The target was a HEAT repeat domain-containing protein from Planctomycetales.

Target sequence: MPTLDEIKDTLWLYSTHQQNPSQVDEAHAALNGFGDLVIDGLIWGLQHSNIDLKLLALQLLQENFDDAKRALPAVRALITDDEDRLVRVTAINTLNVMGDSSCDLIPLLSPRLESDDDFERFLAAANLWRSSRSEDAYVVLRRESAQEGSPLAVMADDFLKNS

Starting minibinder sequence: MAKERVTKRSLLLFKRMFPPRRKRRRSKDGDGRLSEEELEEEKEEFERFARIFEELEDYDEAEEVYIEWMIRQMRRRWKR

All structures and binding effects described here were computed, not measured.

## Round 1

Ser10Gln + Arg26Glu left predicted binding about the same. The swaps lengthened a polar side chain in the binder's first helix and reversed a charge in its loop. The binder could not be placed reliably on the target with or without them, and the starting design remained the reference.

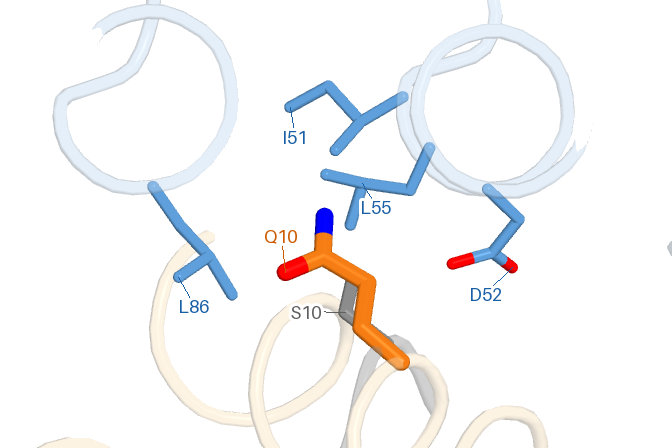
Ser10Gln near target Asp52 and Leu55, with the old side chain in gray, the new one in orange and target residues in blue. Dashes in these pictures mark polar contacts in a single prediction; the discussion ignores those that don't recur across predictions.

## Round 2

Arg9Asn + Arg21Leu, both in helix 1, brought no clear predicted gain or loss. Asn9 lay against target Gln18, while Leu21 found no consistent partner. Neither swap was kept.

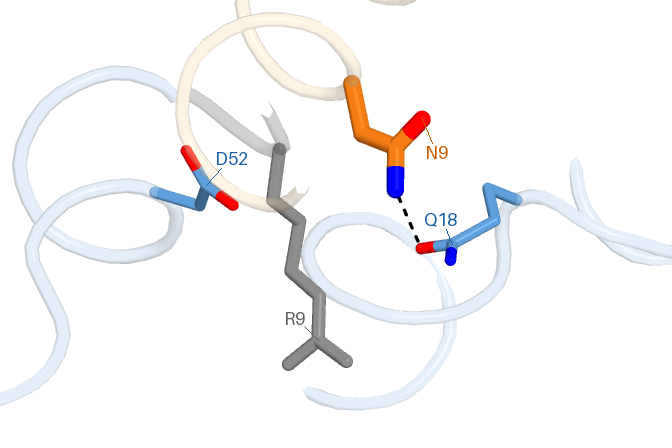
Arg9Asn with target Gln18 and Asp52.

## Round 3

With Arg21Met + Arg24Lys, predicted binding was essentially unchanged. Removing a charge from helix 1 and exchanging one basic loop residue for another left the binder's placement uncertain, and the reference stood.

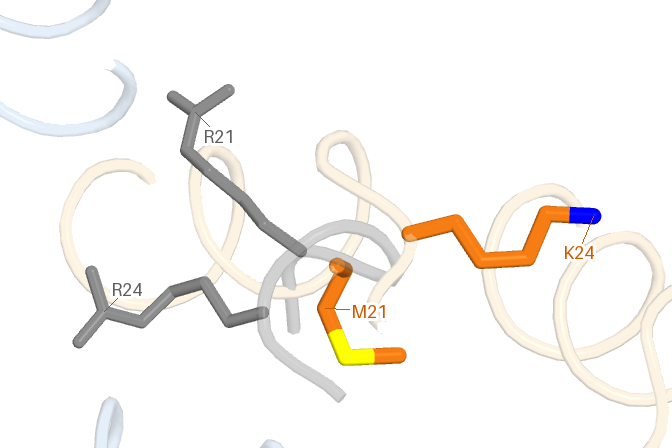
Arg21Met + Arg24Lys, with the old binder overlaid on the new pose and no target residue near enough to draw.

## Round 4

Arg24Lys alone was predicted to bind about as well as the reference. The lysine preserved the loop's positive charge but made no lasting contact with the target, and it was not carried forward.

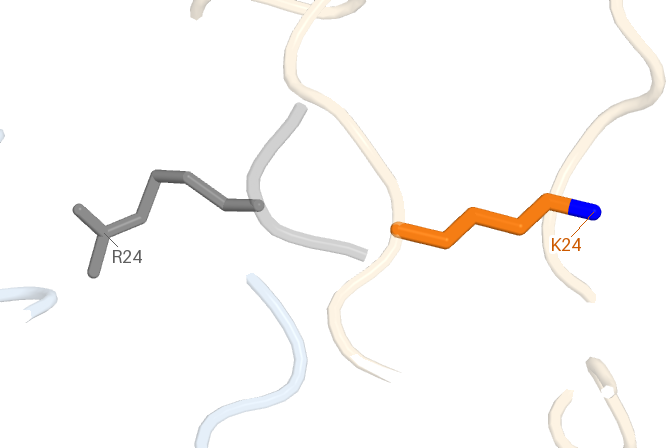
Arg24Lys, with the old binder overlaid on the new pose and no target residue in range.

## Round 5

Arg9Tyr + Trp78Asp gave a predicted loss and was dropped. Helix 1 gained an aromatic ring, while helix 3 traded one for a small acid. Neither design had a dependable placement, so contacts could not explain the loss or assign it to either swap.

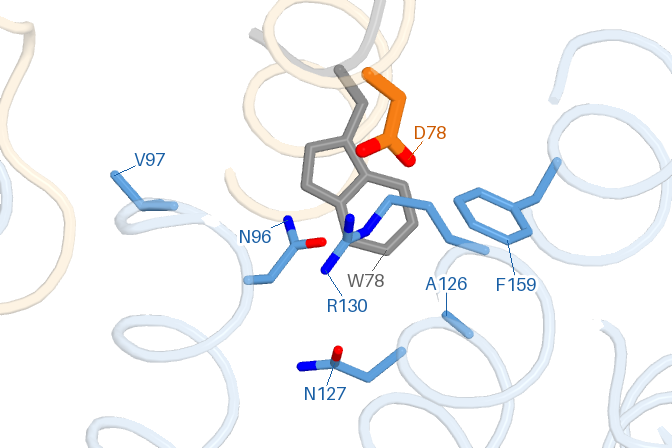
Trp78Asp with target Asn96, Ala126, Arg130 and Phe159.

## Round 6

Phe14Ile was predicted to bind better and became the reference. The binder now took up a defined position, with Ile14 in helix 1 resting against target Leu55 and Gln59. Both side chains are hydrophobic, so the benefit probably came from shape: the smaller, branched isoleucine may have fitted this helical surface more easily than a broad ring.

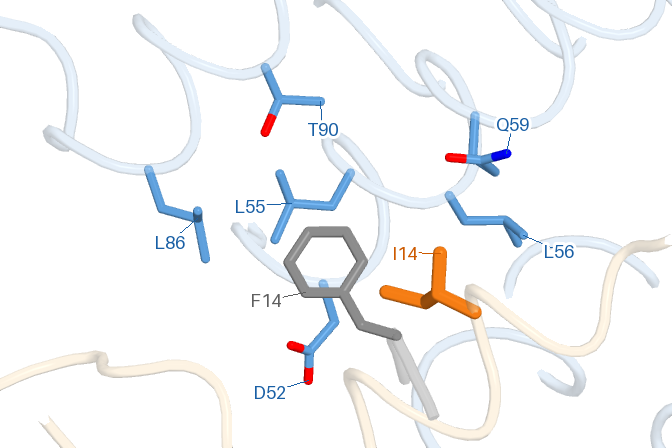
Phe14Ile with target Leu55, Leu56, Gln59 and Leu86.

## Round 7

Glu47Arg + Ile67Glu produced a large predicted loss, and both were discarded. Glu47, in helix 2, had made no regular contact with the target, whereas Ile67, in helix 3, had nestled against target Leu86, Val89 and Phe119. After the swaps the binder had no reliable placement. Burying a carboxylate in that hydrophobic patch was the likelier cause, though the charge reversal at 47 may have contributed.

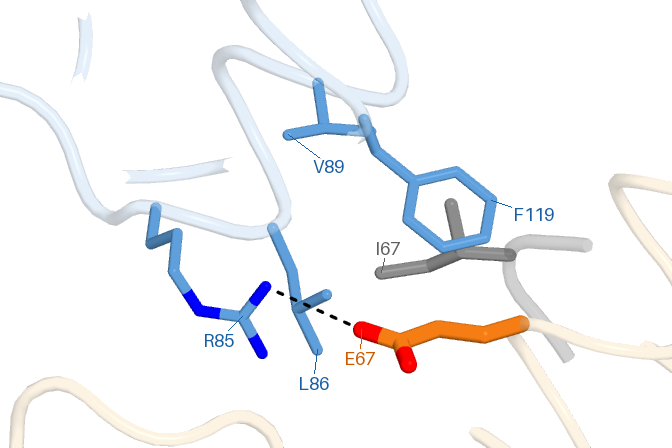
Ile67Glu with target Arg85, Leu86, Val89 and Phe119.

## Round 8

Arg9Asn, this time alone, delivered a predicted gain and joined the reference. Arg9 had only grazed target Gln19. Asn9 hydrogen-bonded to the backbone of target Ser15 and Gln18 and to Asp52, and sat against Thr16 and Gln18. A short amide can both donate and accept hydrogen bonds, which probably suited this polar site.

The binder also shifted: its Ser10 and Leu13 reached target Asp52 and its Arg16 met target Tyr14, while its Met74 left target Val97. The same swap had brought no gain in round 2, perhaps because that design lacked Ile14 or because it carried Leu21.

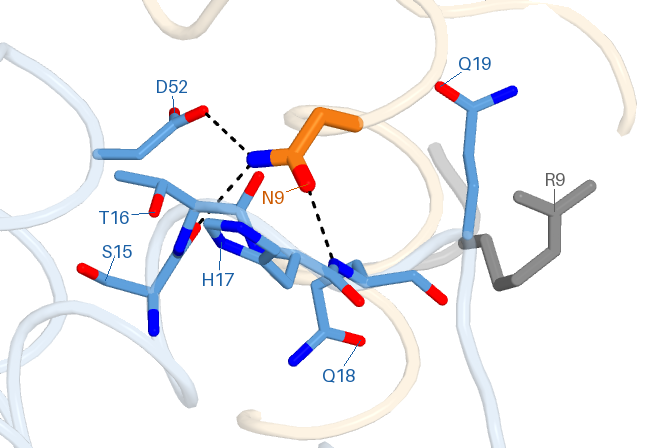
Arg9Asn with target Ser15, Thr16, Gln18 and Asp52, the old binder overlaid on the new pose.

## Round 9

Trp78Arg was predicted to bind far worse and was rejected. The tryptophan in helix 3 had spread across target Asn96, Ala126, Asn127, Arg130 and Phe159; with arginine, the binder's position became uncertain. Arginine lacks the broad ring and would bring a positive charge close to target Arg130. Loss of that ring could also have accounted for the result with aspartate in round 5.

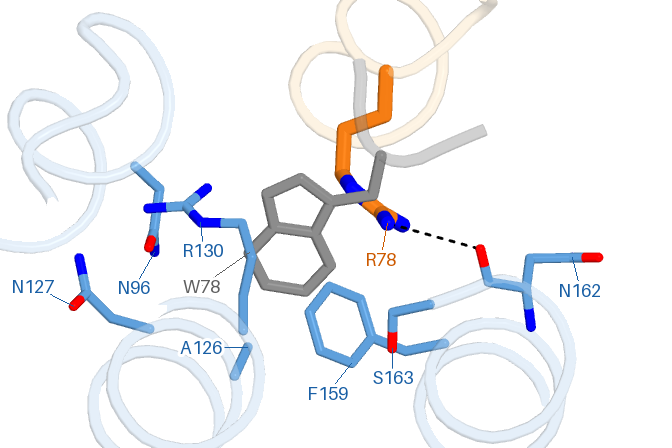
Trp78Arg with target Asn96, Ala126, Asn127, Arg130 and Phe159.

## Round 10

Glu63Asp led to a predicted loss, leaving the reference as it was. The binder's Glu63, in helix 3, had formed a salt bridge with target Arg85 and leaned on Leu86. Aspartate, with the same charge but one methylene fewer, hardly reached either, suggesting that length mattered.

Binder Arg77 also lost its hydrogen bonds to target Asn93 and Asn96, and binder Met74 moved from target Leu123 to Val97. A new salt bridge between binder Arg25 and target Asp66 evidently did not compensate.

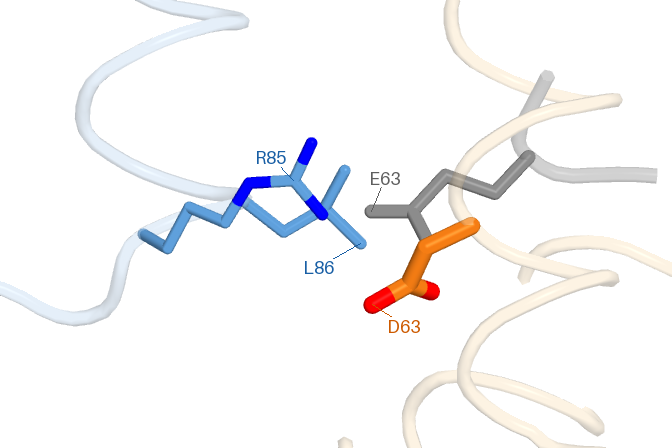
Binder Glu63Asp with target Arg85 and Leu86.

## Round 11

Pro20Phe + Arg21Gln was predicted to bind better, and the pair was adopted. Pro20 in helix 1 had no consistent partner, but Phe20 lay against target Gln59. Arg21 had touched target Leu60, hydrogen-bonded to Asn32 and formed a salt bridge with the target's Glu63; Gln21 exchanged all this for a hydrogen bond to Gln59.

Binder Ile14 and Tyr66 also gained contact with target Leu86, and binder Met70 with target Val89. Closer packing may have outweighed the lost salt bridge, but neither swap could be credited alone.

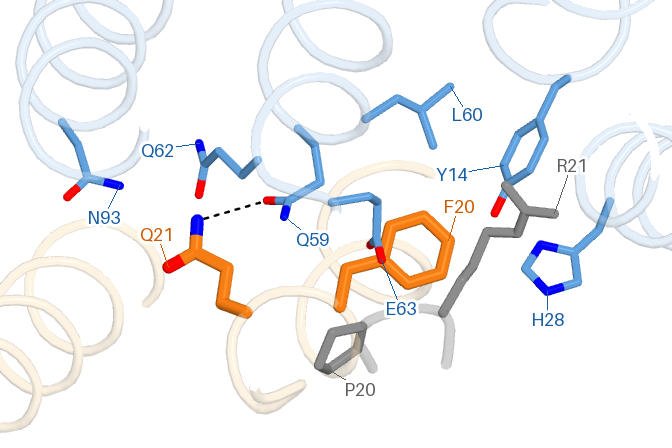
Pro20Phe + Arg21Gln with target Gln59, Leu60 and Glu63, the old binder overlaid on the new pose.

## Round 12

Met70Arg caused a large predicted loss and was not kept. From helix 3, Met70 had covered target Val89, Thr90 and Asn93, whereas Arg70 hydrogen-bonded to Gln62 instead. Binder Ile14 lost target Leu86, binder Phe20 lost target Gln59, and binder Lys23 lost its salt bridge to the target's Glu63. The charged group seemed to seek a polar partner at the expense of the surrounding fit.

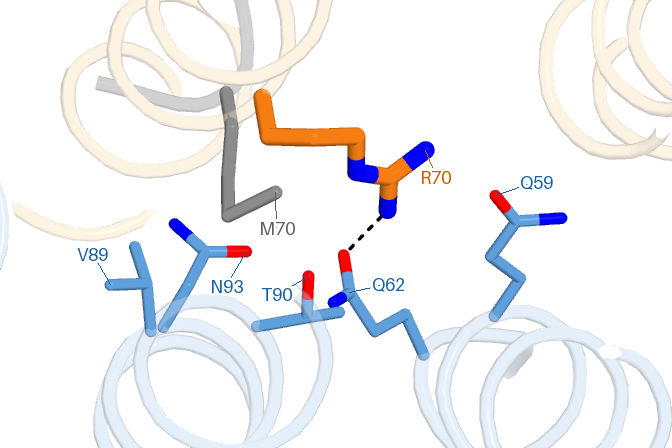
Met70Arg with target Gln62, Val89, Thr90 and Asn93.

## Round 13

A predicted gain followed Phe20Met + Arg25Leu, which became the new reference. Met20 lay against target Gln59, as the ring had. In the loop, Leu25 gave up the arginine's hydrogen bond to target Asn64 and found no regular partner, while neighboring Arg24 gained a hydrogen bond to the backbone of target Val97. A more flexible side chain at 20 or a repositioned loop might have helped, but the contacts did not settle which.

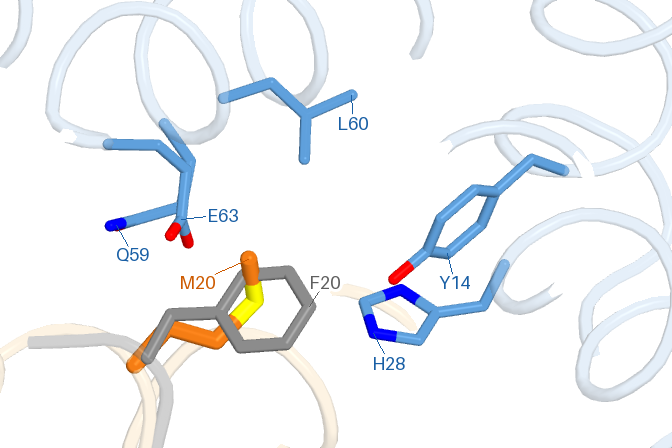
Phe20Met with target Tyr14, His28, Gln59 and Leu60.

## Round 14

Asp31Thr made little difference to predicted binding and was left out. Neither side chain at this loop position engaged the target consistently. Elsewhere, a hydrogen bond to target Asn96 passed from binder Arg77 to binder Trp78.

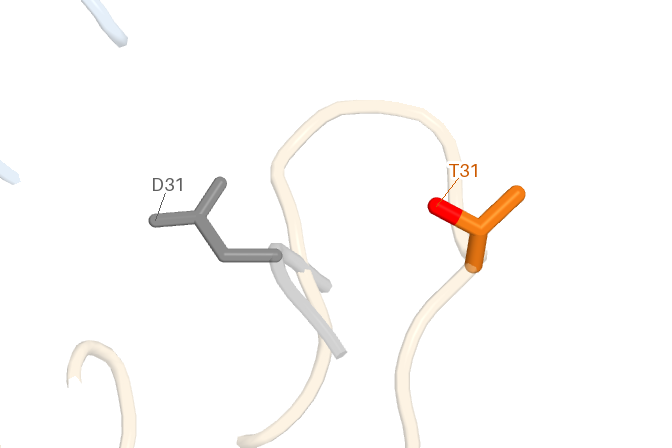
Asp31Thr, with the old binder overlaid on the new pose and no target residue close enough to show.

## Round 15

Met70Arg, repeated on the updated reference, was predicted to bind worse and was dropped. Arginine again gave up the contacts with target Val89, Thr90 and Asn93, now hydrogen-bonding to Gln59. Binder Gln21 lost its own bond to Gln59, and binder Arg24 let go of target Val97, although binder Arg75 gained contact with target Met155. The loss was smaller than in round 12, but again a hydrogen bond seemed a poor substitute for methionine's packing.

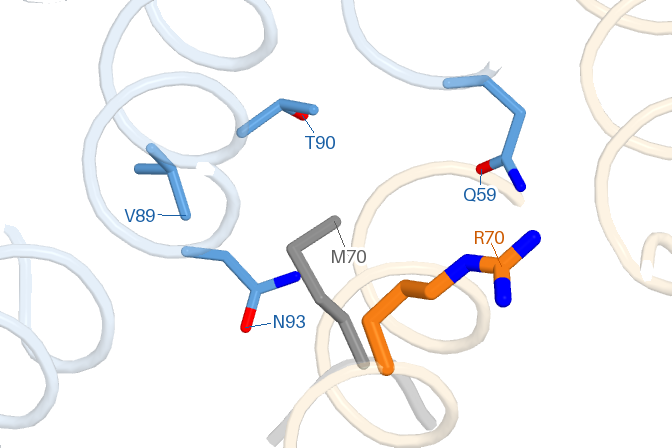
Met70Arg with target Gln59, Val89, Thr90 and Asn93.

## Round 16

Ile67Glu + Met70Arg was predicted to bind far worse and was rejected. Two hydrophobic residues that had shared target Val89 on one face of helix 3 became charged, and the binder no longer had a well-defined position. Met70Arg alone had cost less on the same reference, which pointed to added harm from Glu67, consistent with round 7.

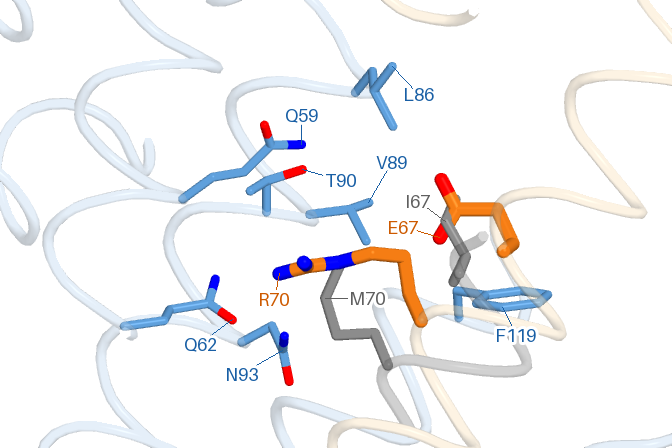
Ile67Glu + Met70Arg with target Leu86, Val89, Thr90, Asn93 and Phe119.

## The resulting design

The best design was the reference from round 13, carrying Arg9Asn + Phe14Ile + Pro20Met + Arg21Gln + Arg25Leu. It was predicted to bind far better than the start, with a confidently modelled interface.

Final sequence: MAKERVTKNSLLLIKRMFPMQRKRLRSKDGDGRLSEEELEEEKEEFERFARIFEELEDYDEAEEVYIEWMIRQMRRRWKR

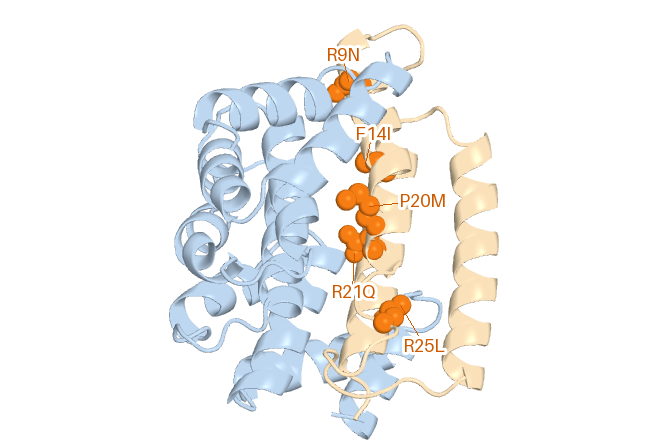
The whole final complex, with the target in pale blue, the binder in pale orange and side chains that differ from the start as orange spheres.

## What the predictions favored

Along binder helix 3, the predictions favored hydrophobic side chains: Ile67 against target Leu86, Val89 and Phe119, Met70 against target Val89, Thr90 and Asn93, and the large ring of Trp78 by target Ala126, Arg130 and Phe159. Position 63 did better with an acid long enough to reach target Arg85. Binder Ile71 and Met74 added packing around target Leu123, and binder Glu64 and Arg75 formed salt bridges with target Arg85 and Asp158 respectively, though these four were never varied.

In binder helix 1, the predictions favored a short amide at 9, hydrogen-bonding to the target backbone and Asp52, and a branched aliphatic residue at 14, which ended up against target Leu86. Met20 and Gln21 supplied packing and a hydrogen bond at target Gln59, but each arrived with another swap, so their separate value remained uncertain.

The changes to avoid, by these predictions, were putting charge at binder positions 67, 70 or 78 and shortening the acid at 63.